# Editing a minibinder against TsaE

The target is the tRNA threonylcarbamoyladenosine biosynthesis protein TsaE from Acidobacteriota.

Target sequence: MTTKNEQNFVCNSPEDTFGLGEKIGMSLKGGEIIMLSGGLGAGKTLLTKGILYALRYDTREVTSPSFTLINLYKTEIFDVYHIDFWRLDDDSDVGFAVGLDEILEDETAIVIIEWSEKLKKISSPNKIIRVTIKGDGDDARSITITN

Starting binder, the first template: SERLIALMILRAVLKSIPHAKRIGDQAKYDAIFEVNDQINKAGRAGDAAGYEKYADQMFDFLEEALQ

Folding the sequences together gives this model.
């Protein structure tokens, strides 16, 4: 794609959200940075499971990275860095994320970032896929993908 | 302090992975992946001793990356 595109999806079930994740995962070529936005319980982890399922990873091992802020997945296709900034303060010490730029430039890996809005600025030459999930509880999810 | 420890581990991973790739040390690269997984598993299981053990190993990787 030579221009920024926006696609909108309605996911009426967990299976729909997982399936959208699968479609995203099947499109990956290496180096993509996937920025997930959405509230607690919106389905960010479920979408991530779909992405990793497409990469042939055991989704039973896919969780939100709550104890190290990062999960590292060796899939059959790409290594995946799954980072969750939920616990970052808005005034977070950028020194704790100093290595992030180098990871964001790695064309052989995929980076999935939850709560990316906690970062003031992300800079990378790599392709960024922005995913916004709206909805909670038993309600349908409205998912916007911009790339 | 739990938040601070998690941030310290994140920094250790973010510094160690690119270093291991840059020097071509596949064994260290794989070990960083495994140790981080073990930290998360220990945390989910409430295994404080395991958490500390694997966090210390991750900090050793950081020390090596900063040399």
């Amino acid at each position: 794609m030579t221009t920024k595109n926006e696609q909108n999806f309605v996911c009426n079930s967990p299976e729909d959200t997982f399936g959208l994740g699968e479609k995203i995962g099947m499109s990956l070529k290496g180096g993509e940075i996937i920025m997930l936005s959405g509230g607690l319980g919106a389905g960010k982890t479920l979408l991530t499971k779909g992405i990793l399922y497409a990469l042939r990873y055991d989704t039973r091992e896919v969780t939100s990275p709550s104890f190290t802020l990062i999960n590292l997945y060796k899939t059959e296709i790409f290594d995946v860095y799954h980072i969750d900034f939920w616990r970052l303060d808005d005034d977070s010490d950028v020194g704790f994320a100093v290595g992030l730029d180098e990871i964001l430039e790695d064309e052989t890996a995929i980076v999935i970032i939850e709560w990316s809005e906690k970062l003031k600025k992300i800079s990378s030459p790599n392709k960024i896929i922005r995913v916004t999930i709206k909805g909670d509880g038993d309600d349908a999810r409205s998912i916007t993908i911009t790339n | 302090s739990e938040r601070l420890i998690a941030l310290m581990i994140l920094r250790a991973v973010l510094k160690s992975i690119p270093h291991a790739k840059r020097i071509g040390d596949q064994a260290k690269y794989d070990a960083i992946f495994e140790v981080n997984d073990q930290i998360n598993k220990a945390g989910r299981a409430g295994d404080a001793a395991g958490y500390e053990k694997y966090a210390d190993q991750m900090f050793d990787f950081l020390e090596e990356a900063l040399q």

Every structure and binding effect described here is a computed prediction, and none has been measured.

## 1. Mutant L10N

Q: Would L10N strengthen the binder's predicted grip on the target?

A: No, it greatly weakens the modelled grip. L10, on the binder's first helix, rests against target L69 and I70. Asparagine keeps L69 and reaches target T68 and F96 but loses I70. A polar amide probably pays a price for leaving water to sit among these largely hydrophobic neighbours.

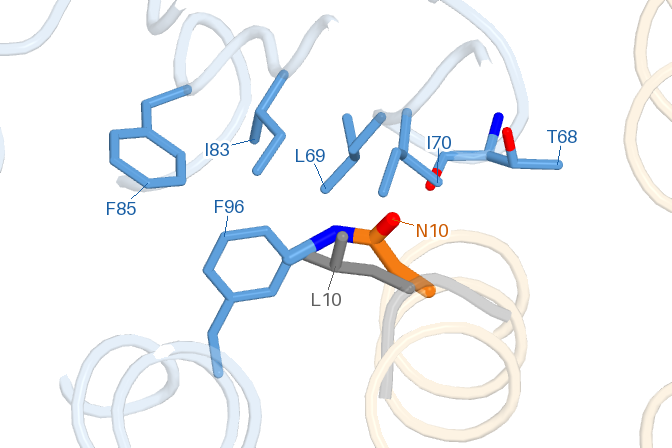
L10N near target T68, L69, I70 and F96, with the old side chain gray, the new one orange and target residues blue. Dashes in these pictures mark polar contacts in a single prediction; the text goes by what most predictions agree on, which may be fewer bonds.

## 2. Mutant F33Q

Q: Does F33Q help or hurt predicted binding?

A: It hurts badly. In the template, this second-helix ring lies across target L72, Y73, K74, D79 and Y81. With glutamine, the binder cannot be placed reliably. A flexible polar side chain is presumably a poor substitute for such a broad, flat surface.

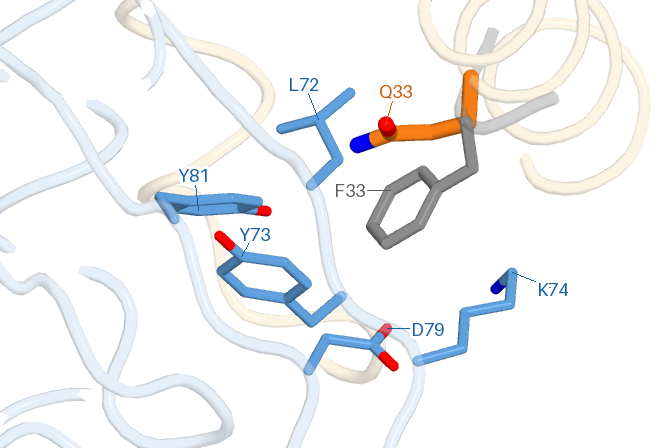
F33Q laid onto the template's pose, beside target L72, Y73, K74, D79 and Y81.

## 3. Mutant I39L

Q: Can the I39L mutant be expected to out-bind the template?

A: No, it falls far short. I39 on the second helix touches target T68, and the leucine version has no dependable bound arrangement. The two side chains share size and hydrophobicity, so branching may matter, but that contact hardly explains so large a loss.

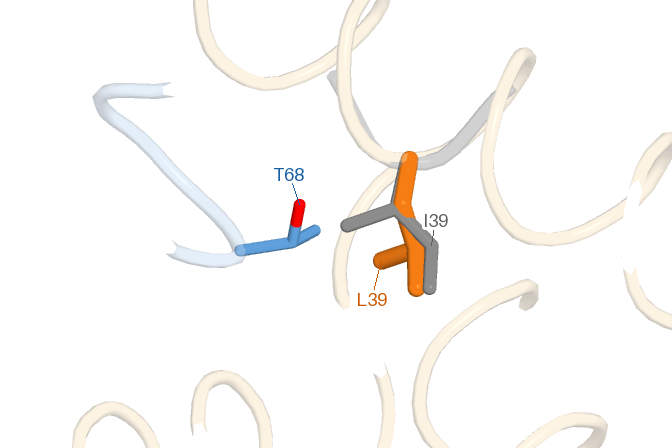
I39L overlaid on the template's pose, next to target T68.

## 4. Mutant L14Q/I39L

Q: Would L14Q/I39L tighten the modelled hold on the target?

A: No, it loosens it. First-helix L14 nestles against target A97, G99, L100 and I103. Glutamine loses A97 but adds a hydrogen bond to the L100 backbone. Binder L39 still touches target T68, while binder N36 lets go of that threonine and N40 loses its bond to the T68 backbone.

Disturbance around T68 may contribute. The pair fares less badly than I39L alone, so the loss cannot simply be blamed on L14Q.

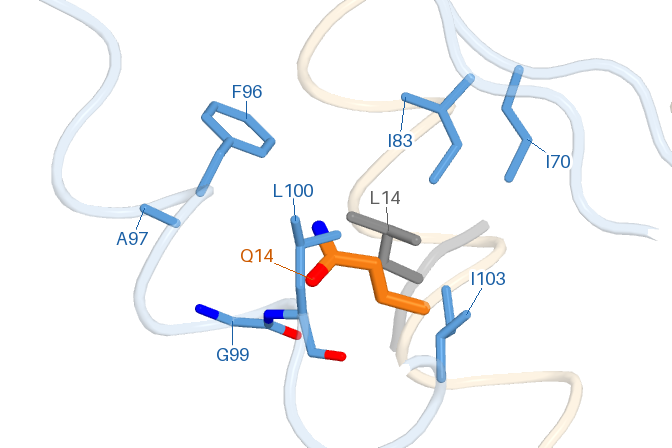
L14Q among target residues including A97, G99, L100 and I103.

## 5. Mutant I9R

Q: Is I9R predicted to help or hurt?

A: It hurts, by a wide margin. Both side chains reach target T68 from the first helix. With arginine, however, binder N36 loses its hydrogen bond and packing with T68, and binder L7 leaves target L69. A new salt bridge from binder K15 to target E102 does not compensate. The long, charged side chain may unsettle the close fit around T68.

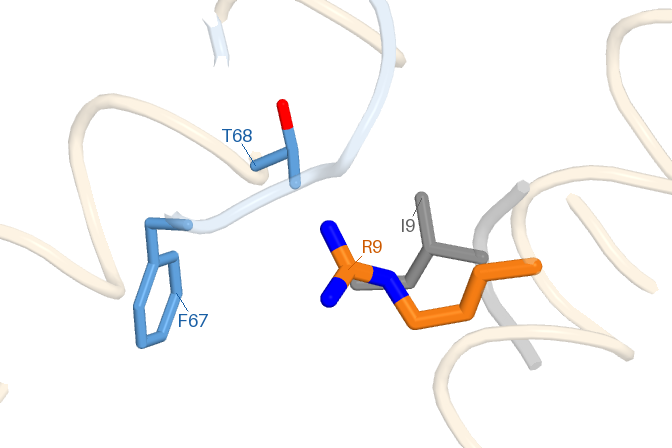
I9R beside target F67 and T68.

## 6. Mutant R44I

Q: Can R44I out-bind the template in the prediction?

A: No, it falls well behind. R44 on the second helix leans on F67 in a target loop, whereas the mutant finds no convincing placement. Although isoleucine might seem a natural partner for an aromatic ring, the result suggests that this position prefers a polar side chain.

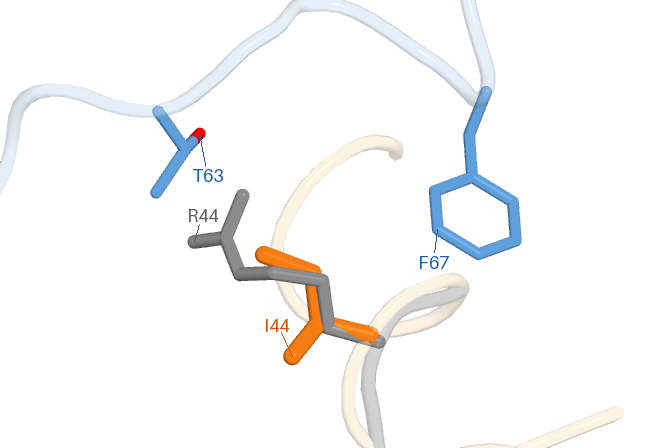
R44I set onto the template's pose, near target T63 and F67.

## 7. Mutant E2A/K21Q

Q: Would E2A/K21Q strengthen the computed grip?

A: No, it weakens it sharply, and the bound arrangement becomes uncertain. On the template's first helix, E2 only grazes target R87, while K21 forms a salt bridge with target D106 and a hydrogen bond to T108. Losing the lysine's charge is the likelier cause, though neither edit is tested alone.

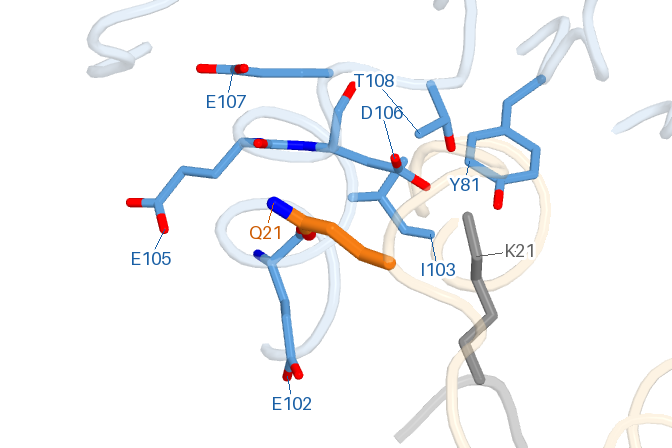
K21Q laid onto the template's pose, with target residues including D106 and T108.

## 8. Mutant I5R

Q: Does I5R help or hurt in the model?

A: It helps predicted binding, and this mutant becomes the template. Neither side chain at this first-helix position makes a lasting contact with the target. The gains appear elsewhere: binder R3 meets target L88, and binder L10 and R11 meet target V98. Arginine may suit a water-facing position better and subtly adjust how the helix sits, but any such effect is indirect.

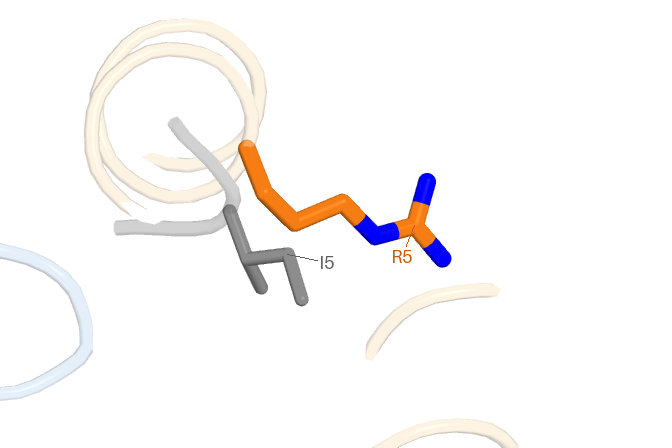
I5R, with no target residue near enough to be drawn.

## 9. Mutant L7V/F33V

Q: Can L7V/F33V beat the new template's predicted binding?

A: No, it falls short. First-helix L7 sits against target L88, while valine only brushes L69 and L88. On the second helix, V33 keeps just L72 of the target patch that phenylalanine covers. Both edits preserve hydrophobic character, so lost reach is a plausible cause, though their shares cannot be separated. Binder K21 and Y29 also lose hydrogen bonds to target T108 and Y81, respectively.

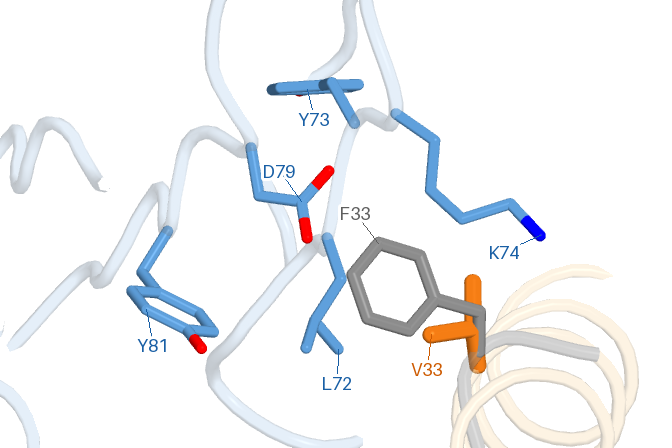
F33V facing target L72, Y73, K74, D79 and Y81.

## 10. Mutant K15R

Q: Would K15R give the binder a firmer predicted grip?

A: No, modelled binding stays roughly where it was, and the template keeps lysine. First-helix K15 forms a salt bridge with target E102, whereas arginine merely skims target V98 and G99. Binder L10 and R11 trade target V98 for F96, and L10 also reaches target F85. The gains and losses may roughly cancel.

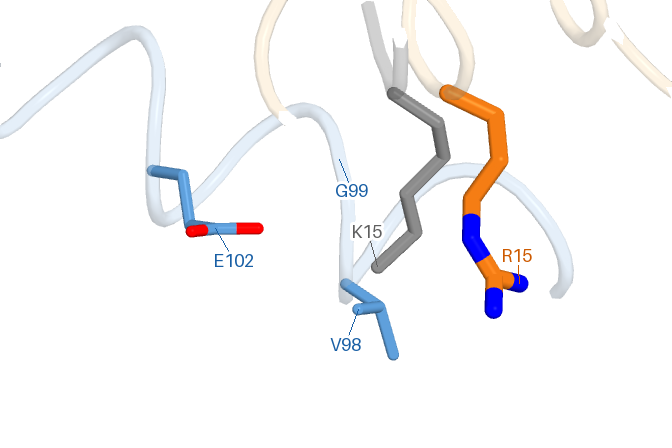
K15R near target V98, G99 and E102.

## 11. Mutant I9D/R44K

Q: Does I9D/R44K help or hurt computed binding?

A: It hurts severely. Aspartate gives up the contact that binder I9 makes with target T68. At binder position 44, lysine replaces packing against target F67 with a hydrogen bond to T63. Either edit could be responsible, but together with I9R, the result suggests that charge is unwelcome at position 9.

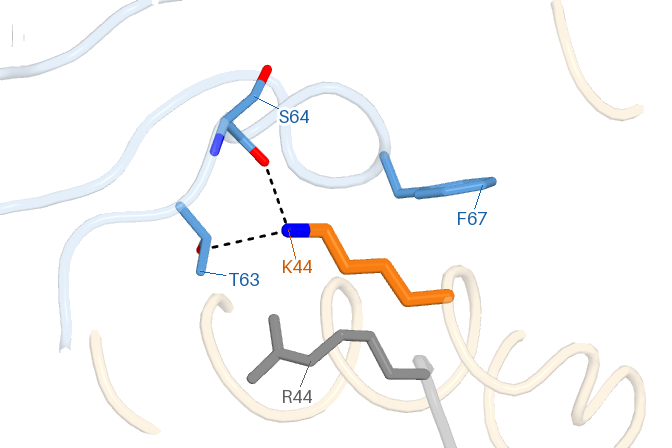
R44K alongside target T63, S64 and F67.

## 12. Mutant A42S/R44D

Q: Can the A42S/R44D mutant out-bind the template in the model?

A: Yes, it can, and both second-helix edits join I5R in the template. Binder position 42 has no lasting target contact before or after. D44 keeps arginine's contact with target F67 and adds a hydrogen bond to target S66. Binder N40 also bonds to S66, and Y51 on the binder's third helix settles against F67.

A short carboxylate is well suited to accepting a bond from a serine hydroxyl, which may explain the gain, although neither edit is isolated.

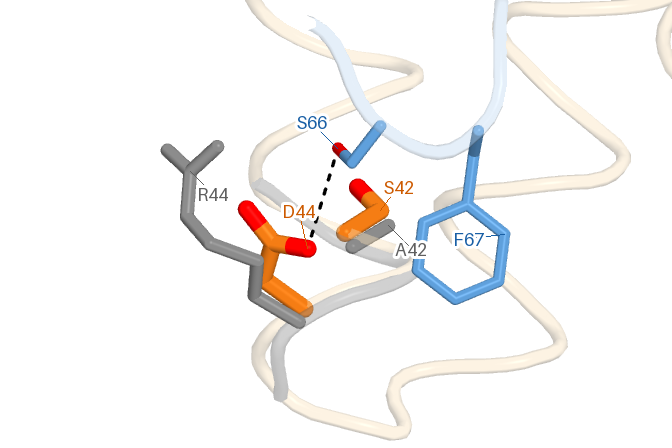
A42S/R44D with target S66 and F67.

## 13. Mutant R11G/K15M

Q: Would R11G/K15M strengthen the predicted hold?

A: No, it weakens it greatly. In the template, binder R11 touches target V98 and K15 pairs with target E102. In the mutant, G11 lies loosely by target T68 and I70, and M15 contacts target L69, I70, G99 and I103. Binder R3 loses its bond to the backbone of target R87.

Such different neighbours suggest that the first helix has shifted. Glycine may destabilize it, and methionine may draw it toward another hydrophobic patch.

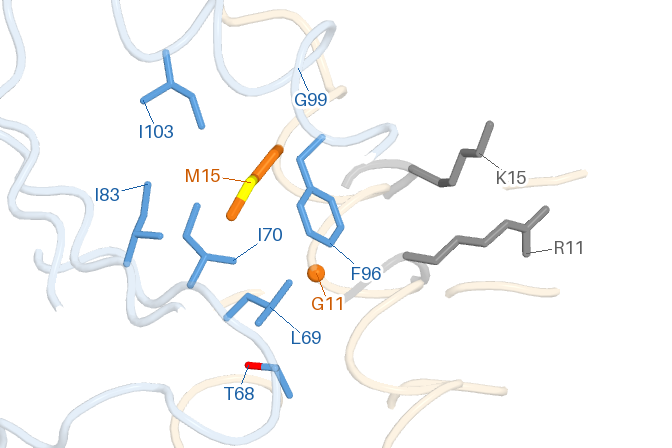
R11G/K15M with the old binder laid onto the new pose, near target T68, L69, I70, G99 and I103.

## 14. Mutant K15L/N36D

Q: Is K15L/N36D expected to help or hurt?

A: It hurts heavily, leaving no trustworthy bound structure. Leucine cannot form the salt bridge between binder K15 and target E102. Second-helix N36 fits against target T68 and L72 and hydrogen-bonds to T68 and the I70 backbone, an arrangement that aspartate may disrupt. This mutant alone cannot separate the two effects.

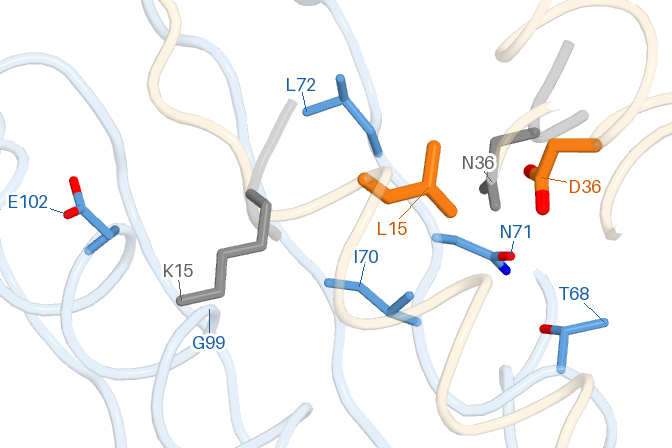
K15L/N36D with target T68, I70, N71, L72, G99 and E102.

## 15. Mutant N36D

Q: Can N36D alone surpass the template's predicted binding?

A: No, it falls far short, again without a reliable placement. This edit is therefore enough for a large loss without K15L. Asparagine's amide can donate hydrogen bonds, while charged aspartate only accepts them. The binder probably needs a donor near target T68 and the I70 backbone, where burying a charge would also be costly.

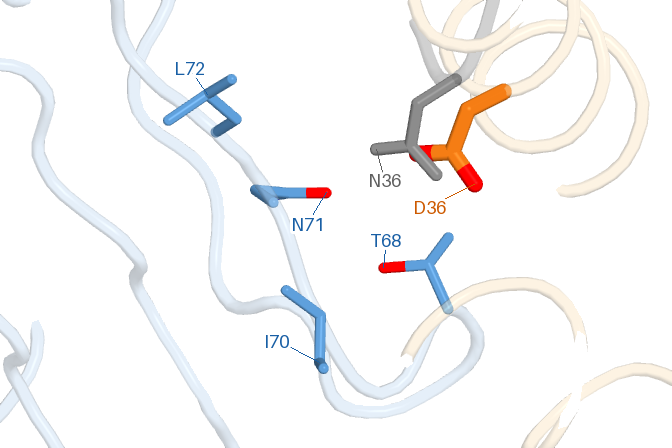
N36D beside target T68, I70, N71 and L72.

## 16. Mutant Q26F

Q: Would Q26F improve the modelled grip?

A: No, it makes it much weaker. Q26 on the second helix makes only glancing contact with target K74, yet with phenylalanine the binder's position becomes uncertain. A bulky hydrophobic ring may be ill suited to this polar edge, but the contacts do not explain the size of the drop.

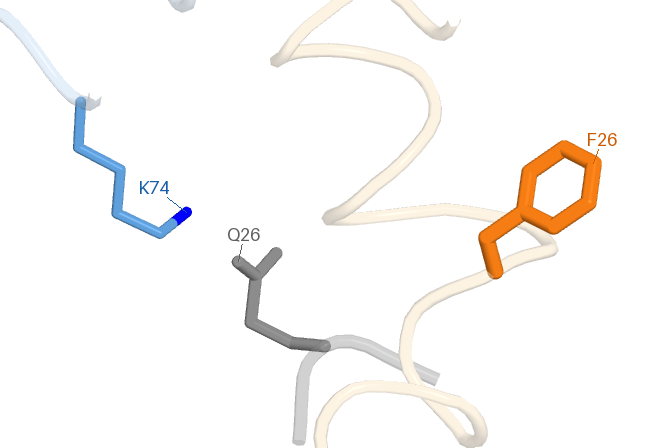
Q26F overlaid on the template's pose, near target K74.

## 17. Mutant I32N

Q: Does I32N help or hurt predicted binding?

A: It hurts a great deal. Old and new side chains alike only graze target L72 from the second helix. Elsewhere, binder L10 leaves target V98, and binder Y29 and N40 lose hydrogen bonds to target Y81 and S66, respectively. These scattered losses suggest that isoleucine supports the binder's own fold in a way a polar amide cannot.

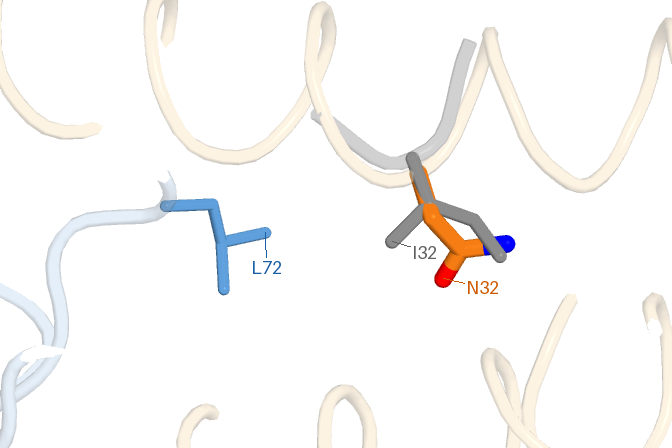
I32N next to target L72.

## 18. Mutant I32Y

Q: Can the I32Y mutant be expected to out-bind the template?

A: No, it trails far behind. Tyrosine loses even isoleucine's faint contact with target L72, although binder N40 gains a hydrogen bond to target N71. The contacts leave the loss unexplained. Since both asparagine and tyrosine fare poorly, this position may need a compact aliphatic side chain.

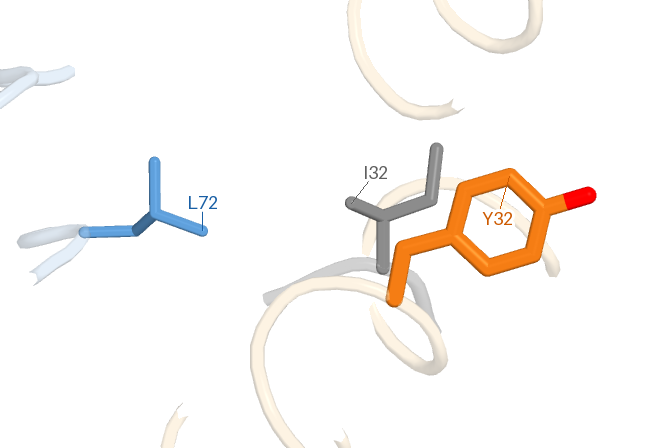
I32Y next to target L72.

## What the predictions favor

The best design is mutant 12, which carries I5R/A42S/R44D. It is predicted to bind far better than the starting binder, and its interface is modelled with confidence.

Final sequence: SERLRALMILRAVLKSIPHAKRIGDQAKYDAIFEVNDQINKSGDAGDAAGYEKYADQMFDFLEEALQ

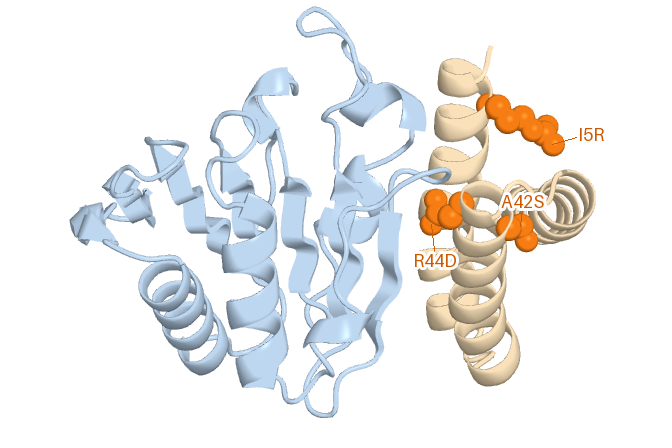
The final complex, with the target pale blue, the binder pale orange and the I5R, A42S and R44D side chains as orange spheres.

On the binder's first helix, the predictions favor a hydrophobic face: I9 against target T68, and L7, L10 and L14 against the patch formed by target L69, I70, L88, V98, L100 and I103. Binder K15 and K21 offer positive charges to target E102 and D106, although K15R loses its bridge with little effect.

On the second helix, they favor a broad aromatic ring at 33 for the target surface around L72 and Y81, a neutral amide at 36, and isoleucine at 32 and 39. Binder N40 and D44 supply short polar groups to the target loop from S66 to T68, with D44 favored in combination with S42. Away from the interface, arginine is preferred to isoleucine at binder position 5.

The predictions disfavor charge at binder positions 9 and 36, polar amides at 10, 32 and 33, leucine at 39, isoleucine at 44, and aromatic rings at 26 and 32, even though those last two positions scarcely meet the target.